Fitting a minibinder to a Nudix hydrolase

The surface this binder covers is mostly one face of a helix, largely hydrophobic and edged with arginines, together with nearby loops. It belongs to a Nudix hydrolase domain-containing protein from Sphingomonadales. Every structure and binding effect described here is a computational prediction, not a measurement.

Target sequence: MLHLIPAPLHRLALRVGSRLMRHWRRIVRPQLVGASVIVQDPDGPILMVRHSYGEEAWLFPGGGCKRGEAPADCARREIREELGCAIESLELIGRLDETISGAPHAAFVFHARLAGPVRPDGREILEARYFPLDALPEPLGPAVVRRIALLQGYSSDS

Starting binder, 63 residues: MSEEAKRKLKGHDGFIEQNLPRMIRQIREEAEKAGVPLSEEKLQLVVRLTVEWMRKQAEKPYV

The two are predicted to dock like this:
Amino acid sequence: MLHLIPAPLHRLALRVGSRLMRHWRRIVRPQLVGASVIVQDPDGPILMVRHSYGEEAWLFPGGGCKRGEAPADCARREIREELGCAIESLELIGRLDETISGAPHAAFVFHARLAGPVRPDGREILEARYFPLDALPEPLGPAVVRRIALLQGYSSDS
Amino acid sequence: MSEEAKRKLKGHDGFIEQNLPRMIRQIREEAEKAGVPLSEEKLQLVVRLTVEWMRKQAEKPYV
């Protein structure tokens, strides 16, 4: 059914919806829970995505967890939905307590390998690309730096 | 569903209803910037998609 909705119309909805949800979160300040996935082949580049809405910055793939959904299940679901791909290996590397649009957010950060190539949906995800850690793209979303710090701590202790 | 979760969802639907004129205005503005012509049918489709996406975000878990 998604192929029946013109992509430009779908992207308009996401842009406006995202703006209104930021406003709602600033007023209501709900507790948010999400999963972020740092996809990396061993010692290789990391996968980053760029959304069609929001800050339009490069971010790690992931999203909000549903009611009753374990963060690991959320990670797998989000990768499938955003990138059309299954996760081959998945490991929790940390939890961050953050604020998003004024609302508290518990971010569960995972390290992962994918089972195959990525296929961004062209509606929510405009681009998905791998980058070396020493040559990350601009602009980076503000949340990316803390997640990279988790990755570096995780890797340096092995 | 807990009473707190029901209250939050009800409040979110109220927020959407109160902001429908703003939503429509923003959809028209973004469509103009993007060069996307909007018939009344397409506008109604975009409104429906916006509301559905927002409701999915409101169903996300909380602790």

The binder lays two helices against the target. In the first, Phe15 rests on target Leu20, His23 and Trp24. In the second, Val46, Thr50, Trp53 and Met54 follow the target helix from Leu9 to Met21. Each candidate mutates the running best, initially this design.

What does L38T do in the loop between the binder's helices?

Prediction: It is favored by the calculation. Leu38 only grazes target Leu9 and Leu12, whereas the smaller threonine settles against Leu9. The binder shifts, bringing its Asn19, Ile27 and Val36 onto target Leu20, Ala13 and Pro8, respectively, while some other contacts lapse. The benefit may come from this reseating. L38T is carried forward.

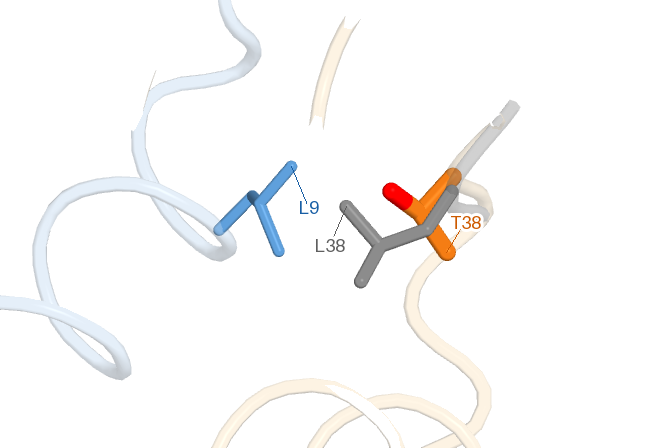
L38T beside target Leu9, with the old side chain gray, the new one orange and the target blue. These views use one predicted model apiece and draw its polar contacts as dashes; the text goes by what most predictions agree on, which may be fewer bonds.

How does V46G+T50S+P61N fare?

Prediction: It is predicted to bind far worse. Gly46 gives up valine's packing against target Ile5, Leu9, His10 and Ala13. As the pose shifts, Ser50 hydrogen-bonds to the backbone of target Ala13, and Asn61 to that of target Cys65 and Arg67. These bonds may not repay the lost hydrophobic contact, though no mutation is isolated.

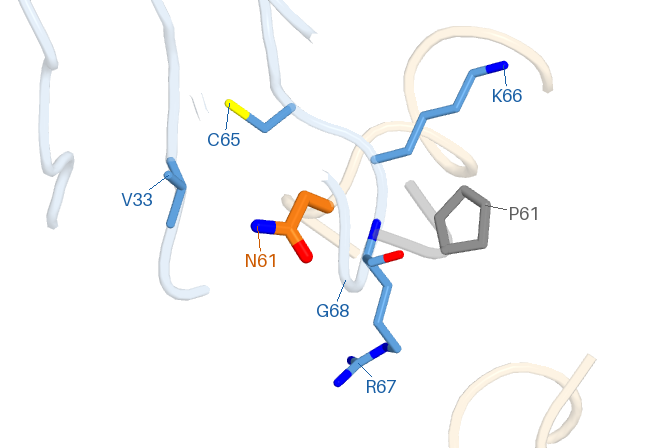
P61N near target Cys65, Lys66 and Arg67.

What follows from V46F+L49F+E59G?

Prediction: The calculation strongly disfavors it and cannot place the binder reliably. Val46 and Leu49 both meet target Ile5 in the running best, while Glu59 only skims target Cys65. Two aromatic rings might crowd the interface, and glycine might loosen the helix.

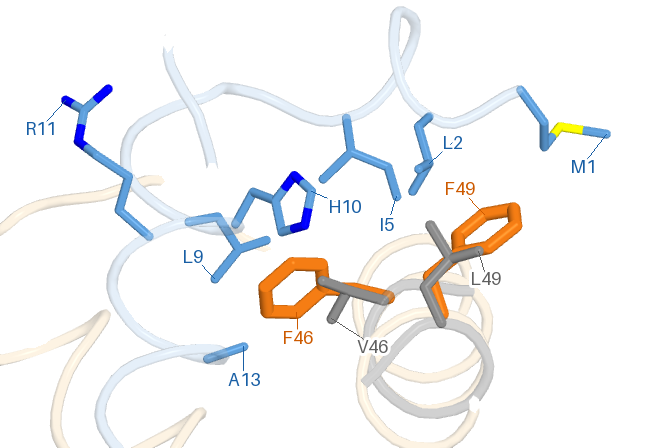
V46F+L49F near target Ile5, Leu9, His10 and Ala13.

What about Q26M+K42E+P61I?

Prediction: Predicted affinity increases. Met26 keeps glutamine's contact with target Val16 and also reaches Arg19 and Leu20. Binder position 42 moves from target Pro6 to Leu9. Ile61 nestles against target Trp24, Pro30 and Leu32, where proline has no lasting partner. The pose shifts, and binder Glu30 gains a salt bridge to target Arg15. Wider hydrophobic coverage plausibly helps, but the credit belongs to the set, and all three mutations join the running best.

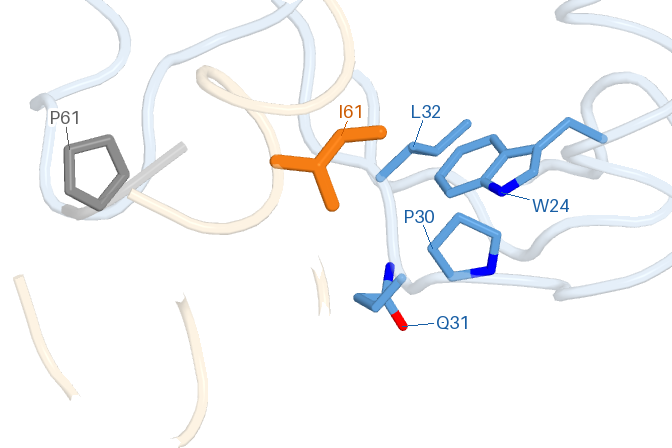
P61I among target Trp24, Pro30, Gln31 and Leu32.

How does F15M+V36L+K60R compare?

Prediction: Predicted affinity decreases sharply. Met15 retains target Trp24 but loses Leu20 and His23. Leu36 meets target Pro8 as valine does. Arg60 adds a salt bridge to target Glu81 but lacks lysine's backbone hydrogen bond to target Arg67. The missing ring at position 15 is one plausible cause.

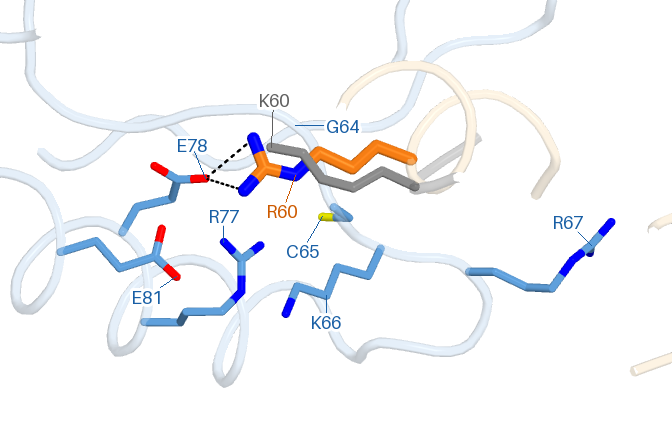
K60R near target Arg67, Arg77, Glu78 and Glu81.

What is the effect of E42Q?

Prediction: Predicted affinity is essentially unchanged. Glutamine leans on target Leu9 just as glutamate does, suggesting that the negative charge matters little. The running best keeps Glu42.

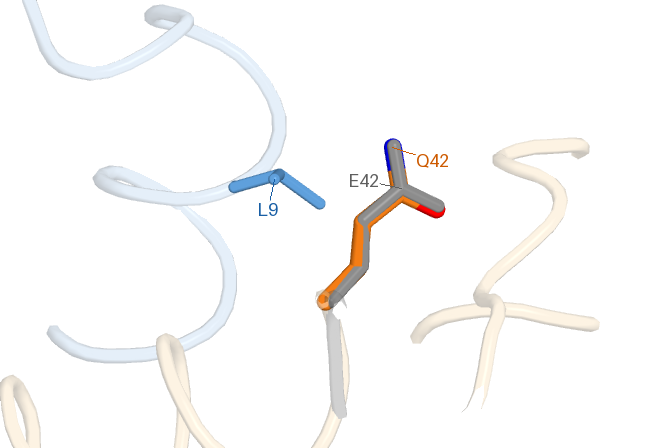
E42Q beside target Leu9.

Where does Q18K+M26Q+V51P lead?

Prediction: It is predicted to bind far worse, and no dependable bound arrangement emerges. It removes the methionine that covers target Val16, Arg19 and Leu20. Binder Gln18 and Val51 have no persistent target contacts to lose, but proline within a helix breaks backbone hydrogen bonding and may distort the binder.

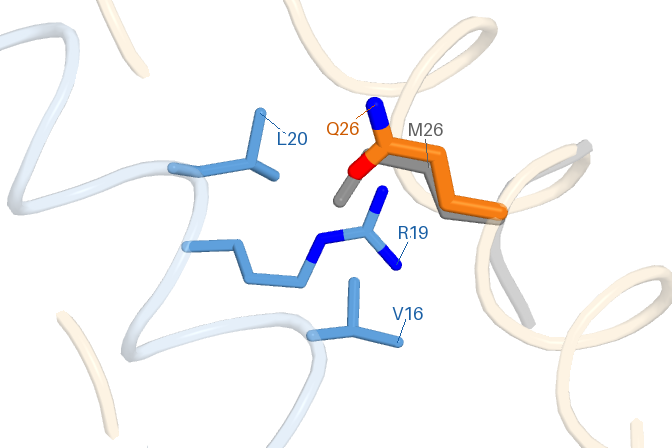
M26Q overlaid on the earlier pose, with target Val16, Arg19 and Leu20.

What happens with Q18V alone?

Prediction: It is strongly disfavored by the calculation. Neither side chain holds on to the target, so local contacts do not explain this. Elsewhere, binder His12 loses target Met21 and binder Ile61 loses target Leu32. Valine's low helix propensity could be involved.

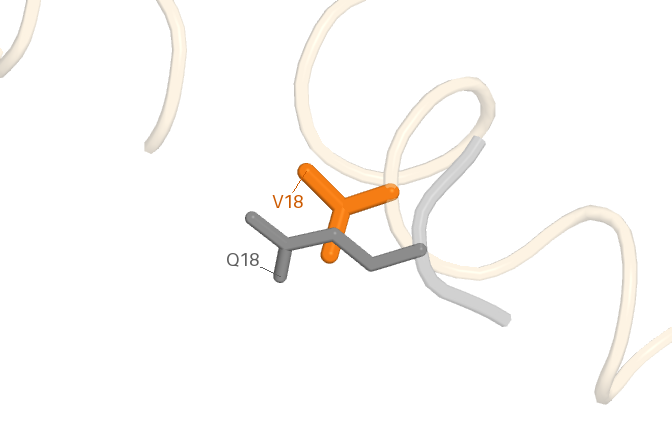
Q18V, with no target residue close enough to draw.

How does the calculation treat F15E?

Prediction: Predicted affinity decreases greatly. Phenylalanine spans target Leu20, His23 and Trp24, while glutamate keeps none of these contacts. A carboxylate is costly to take out of water, which probably makes it a poor match for this largely nonpolar patch.

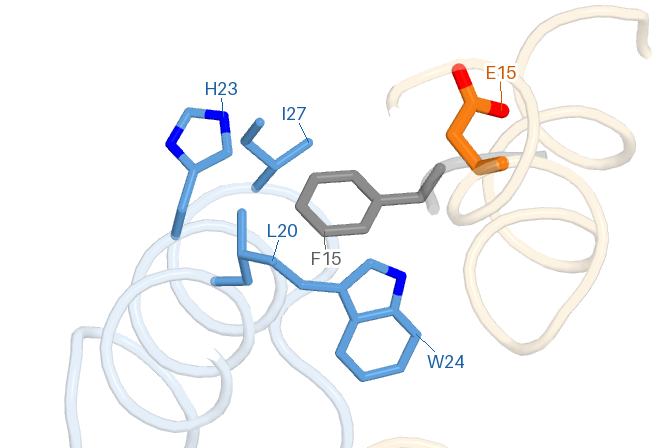
F15E near target Leu20, His23 and Trp24.

What comes of I27L+A31E+Y62E?

Prediction: This candidate is predicted to bind much worse. Leu27 keeps target Val16 and adds Leu12, which binder position 31 only brushes before and after. Glu62 trades tyrosine's contact with target Trp24 for Val33 and a backbone hydrogen bond with target Gln31. Lost aromatic packing may contribute, but the effects cannot be separated.

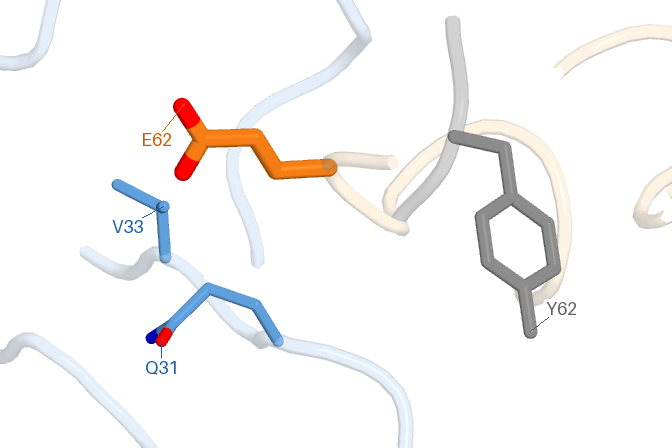
Y62E beside target Gln31 and Val33.

What does T50E do?

Prediction: The calculation disfavors it heavily. Threonine sits against target Ala13 and Val16. Glutamate leaves Val16 for target Leu14, hydrogen-bonding to its backbone. Meanwhile binder Met26 loses target Arg19 and Leu20, and binder Glu30 loses its bridge to target Arg15. The longer, charged side chain seems to disturb the neighboring helix's fit.

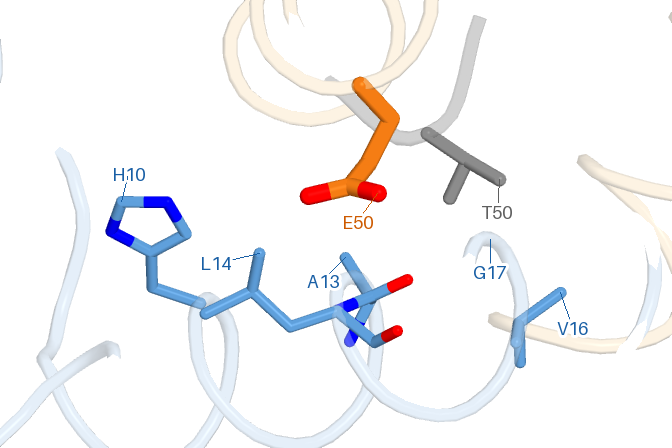
T50E among target Ala13, Leu14 and Val16.

How does F15L+I27F+V63I turn out?

Prediction: It is predicted to bind far worse, and its placement is uncertain. The mutations shrink the side chain facing target Leu20, His23 and Trp24, enlarge the one on target Val16, and alter a terminus that scarcely reaches target Arg67. Without a trustworthy structure, the cause stays open.

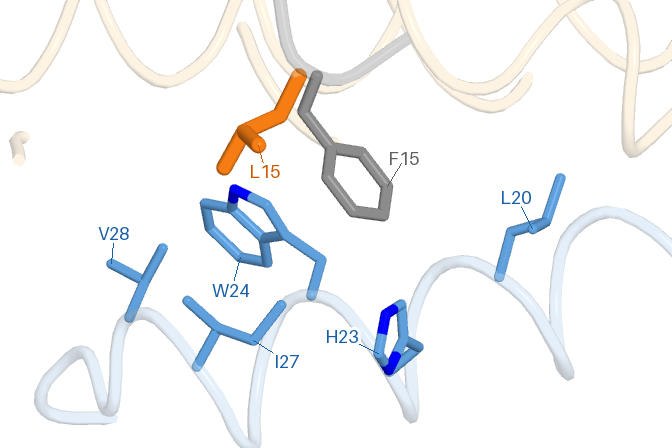
F15L overlaid on the earlier pose, with target Leu20, His23 and Trp24.

And N19A+R22E+I61V?

Prediction: Predicted affinity falls steeply. Ala19, like asparagine, only grazes target Leu20, and Glu22 loses arginine's faint contacts with target Leu20 and His23. Val61 no longer fits snugly against target Trp24, Pro30 and Leu32, and binder Tyr62 also leaves that tryptophan. Valine may be too short, though the other mutations could contribute.

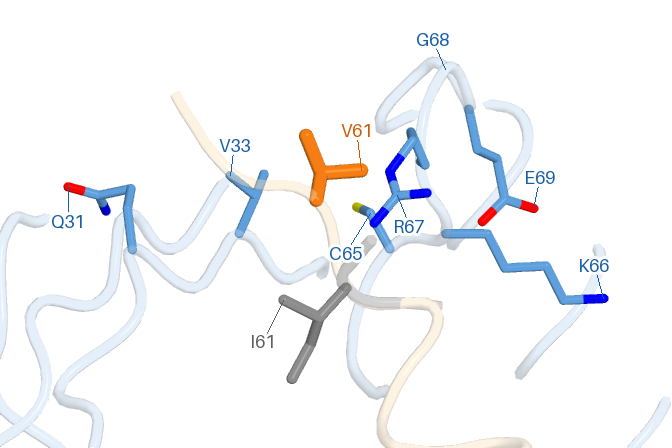
I61V near target Gln31, Val33 and Arg67.

What does F15L do by itself?

Prediction: It is strongly disfavored by the calculation. Leucine keeps target Trp24 but loses Leu20 and His23, as methionine does. Hydrophobicity alone appears insufficient, and the broad, flat ring is probably what spans the patch.

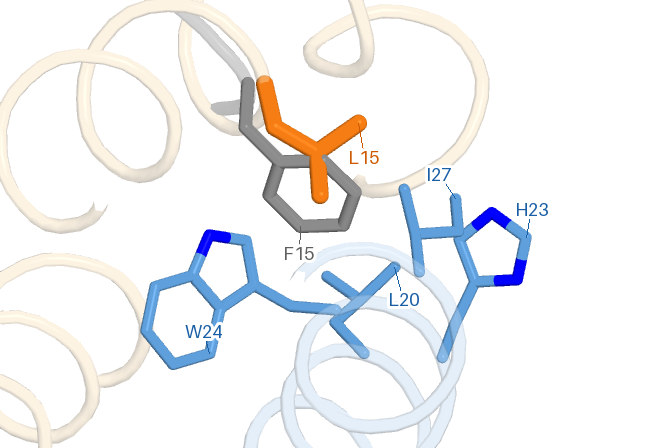
F15L near target Leu20, His23 and Trp24.

How does E30M+V46A+Y62F fare?

Prediction: It is predicted to bind much worse. Met30 lies along target Leu12, Arg15 and Arg19 but cannot form glutamate's salt bridges to those arginines. Ala46 keeps target Leu9 and loses Leu12 and Ala13, while Phe62 stays on target Trp24. Lost charge pairing and thinner packing are both plausible causes.

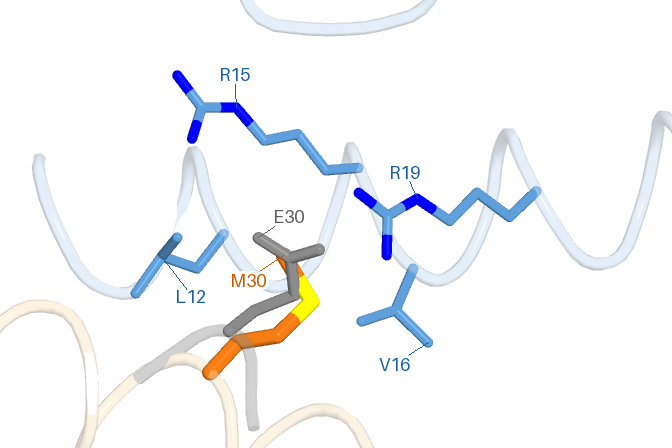
E30M near target Leu12, Arg15 and Arg19.

What results from N19M?

Prediction: The calculation has no clear preference. Methionine makes fuller contact with target Leu20 than asparagine does, but binder Phe15 loses that same leucine, so the changes may cancel. Asn19 stays.

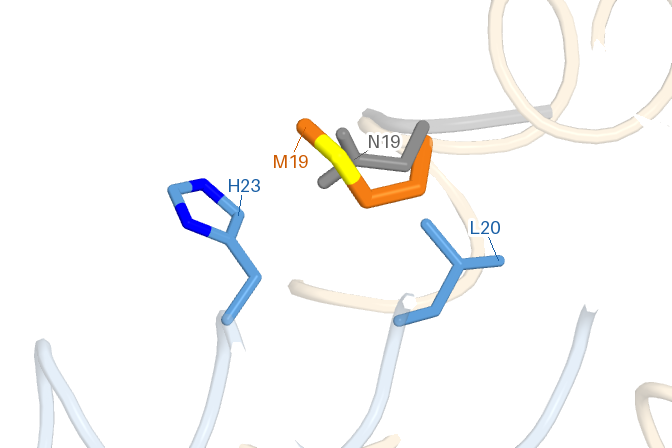
N19M beside target Leu20 and His23.

What about A34L?

Prediction: Predicted affinity stays about level. Leucine reaches target Arg15, where alanine has no regular contact, but touching this flexible, charged side chain apparently adds little. The mutation is not kept.

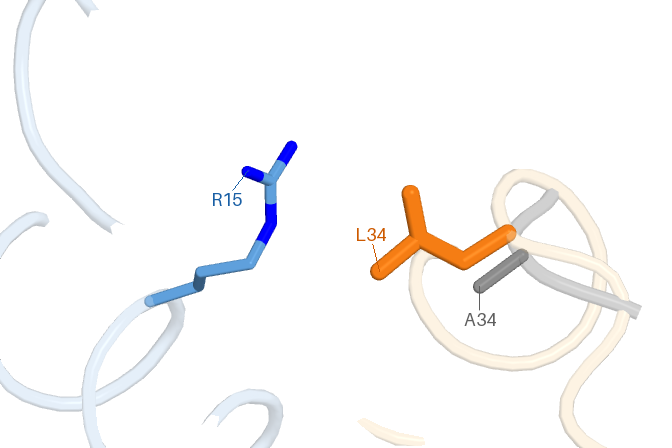
A34L beside target Arg15.

How does V36A compare?

Prediction: It is predicted to bind about equally well. Alanine gives up valine's contact with target Pro8, suggesting that this loop contact is dispensable. The running best retains Val36.

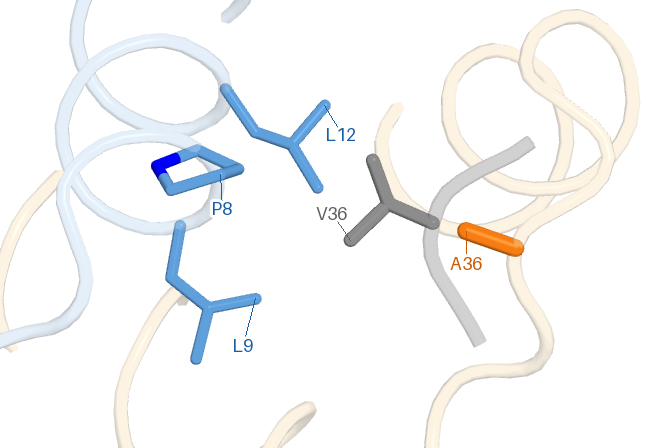
V36A near target Pro8, Leu9 and Leu12.

What does Y62F do by itself?

Prediction: It is roughly neutral in the calculation and is not kept. Both rings rest on target Trp24, so the hydroxyl seems unnecessary. This points toward E30M, V46A or both as the source of the earlier combination's loss.

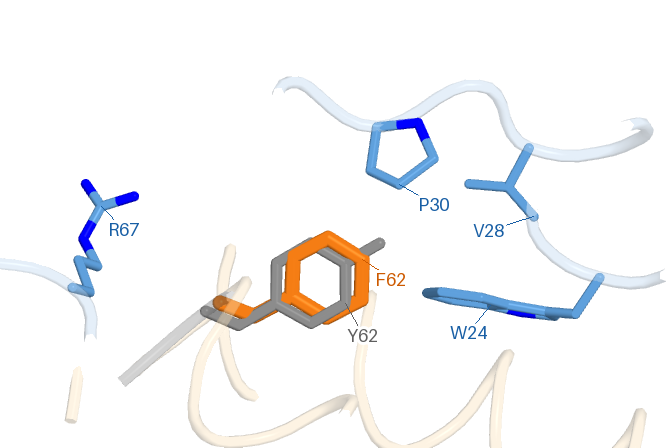
Y62F near target Trp24, Val28, Pro30 and Arg67.

The best design overall carries Q26M+L38T+K42E+P61I. It is predicted to bind far better than the start, and its interface is modelled with confidence.

Final binder: MSEEAKRKLKGHDGFIEQNLPRMIRMIREEAEKAGVPTSEEELQLVVRLTVEWMRKQAEKIYV

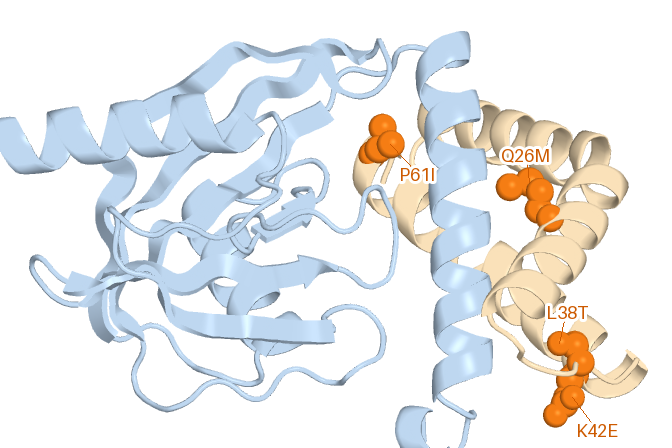
The final complex, with the target pale blue, the binder pale orange and side chains that differ from the start as orange spheres.

The predictions favor a binder that covers the target helix with closely fitted, mostly nonpolar side chains. The clearest preference is for Phe15 across target Leu20, His23 and Trp24, where neither leucine nor glutamate substitutes. Compact Thr50 is much preferred to glutamate against target Ala13 and Val16. Binder Trp53 and Met54 cover target Gly17 and Met21, though neither is varied.

Combined mutations suggest, less firmly, a long hydrophobic Met26 over target Val16 and Leu20, a medium-sized Val46 against target Leu9 and Ala13, Ile61 against target Trp24, Pro30 and Leu32, and acidic Glu30 paired with target Arg15 and Arg19. Binder position 62 accepts tyrosine or phenylalanine, and the loop favors threonine over leucine at 38. Positions 19, 34, 36 and 42 tolerate the single mutations tried.

The predictions argue against putting a negative charge at binder position 15 or 50, or trading fitted packing for extra polar bonds. They also suggest avoiding residues that suit helices poorly, even at helical positions that do not touch the target.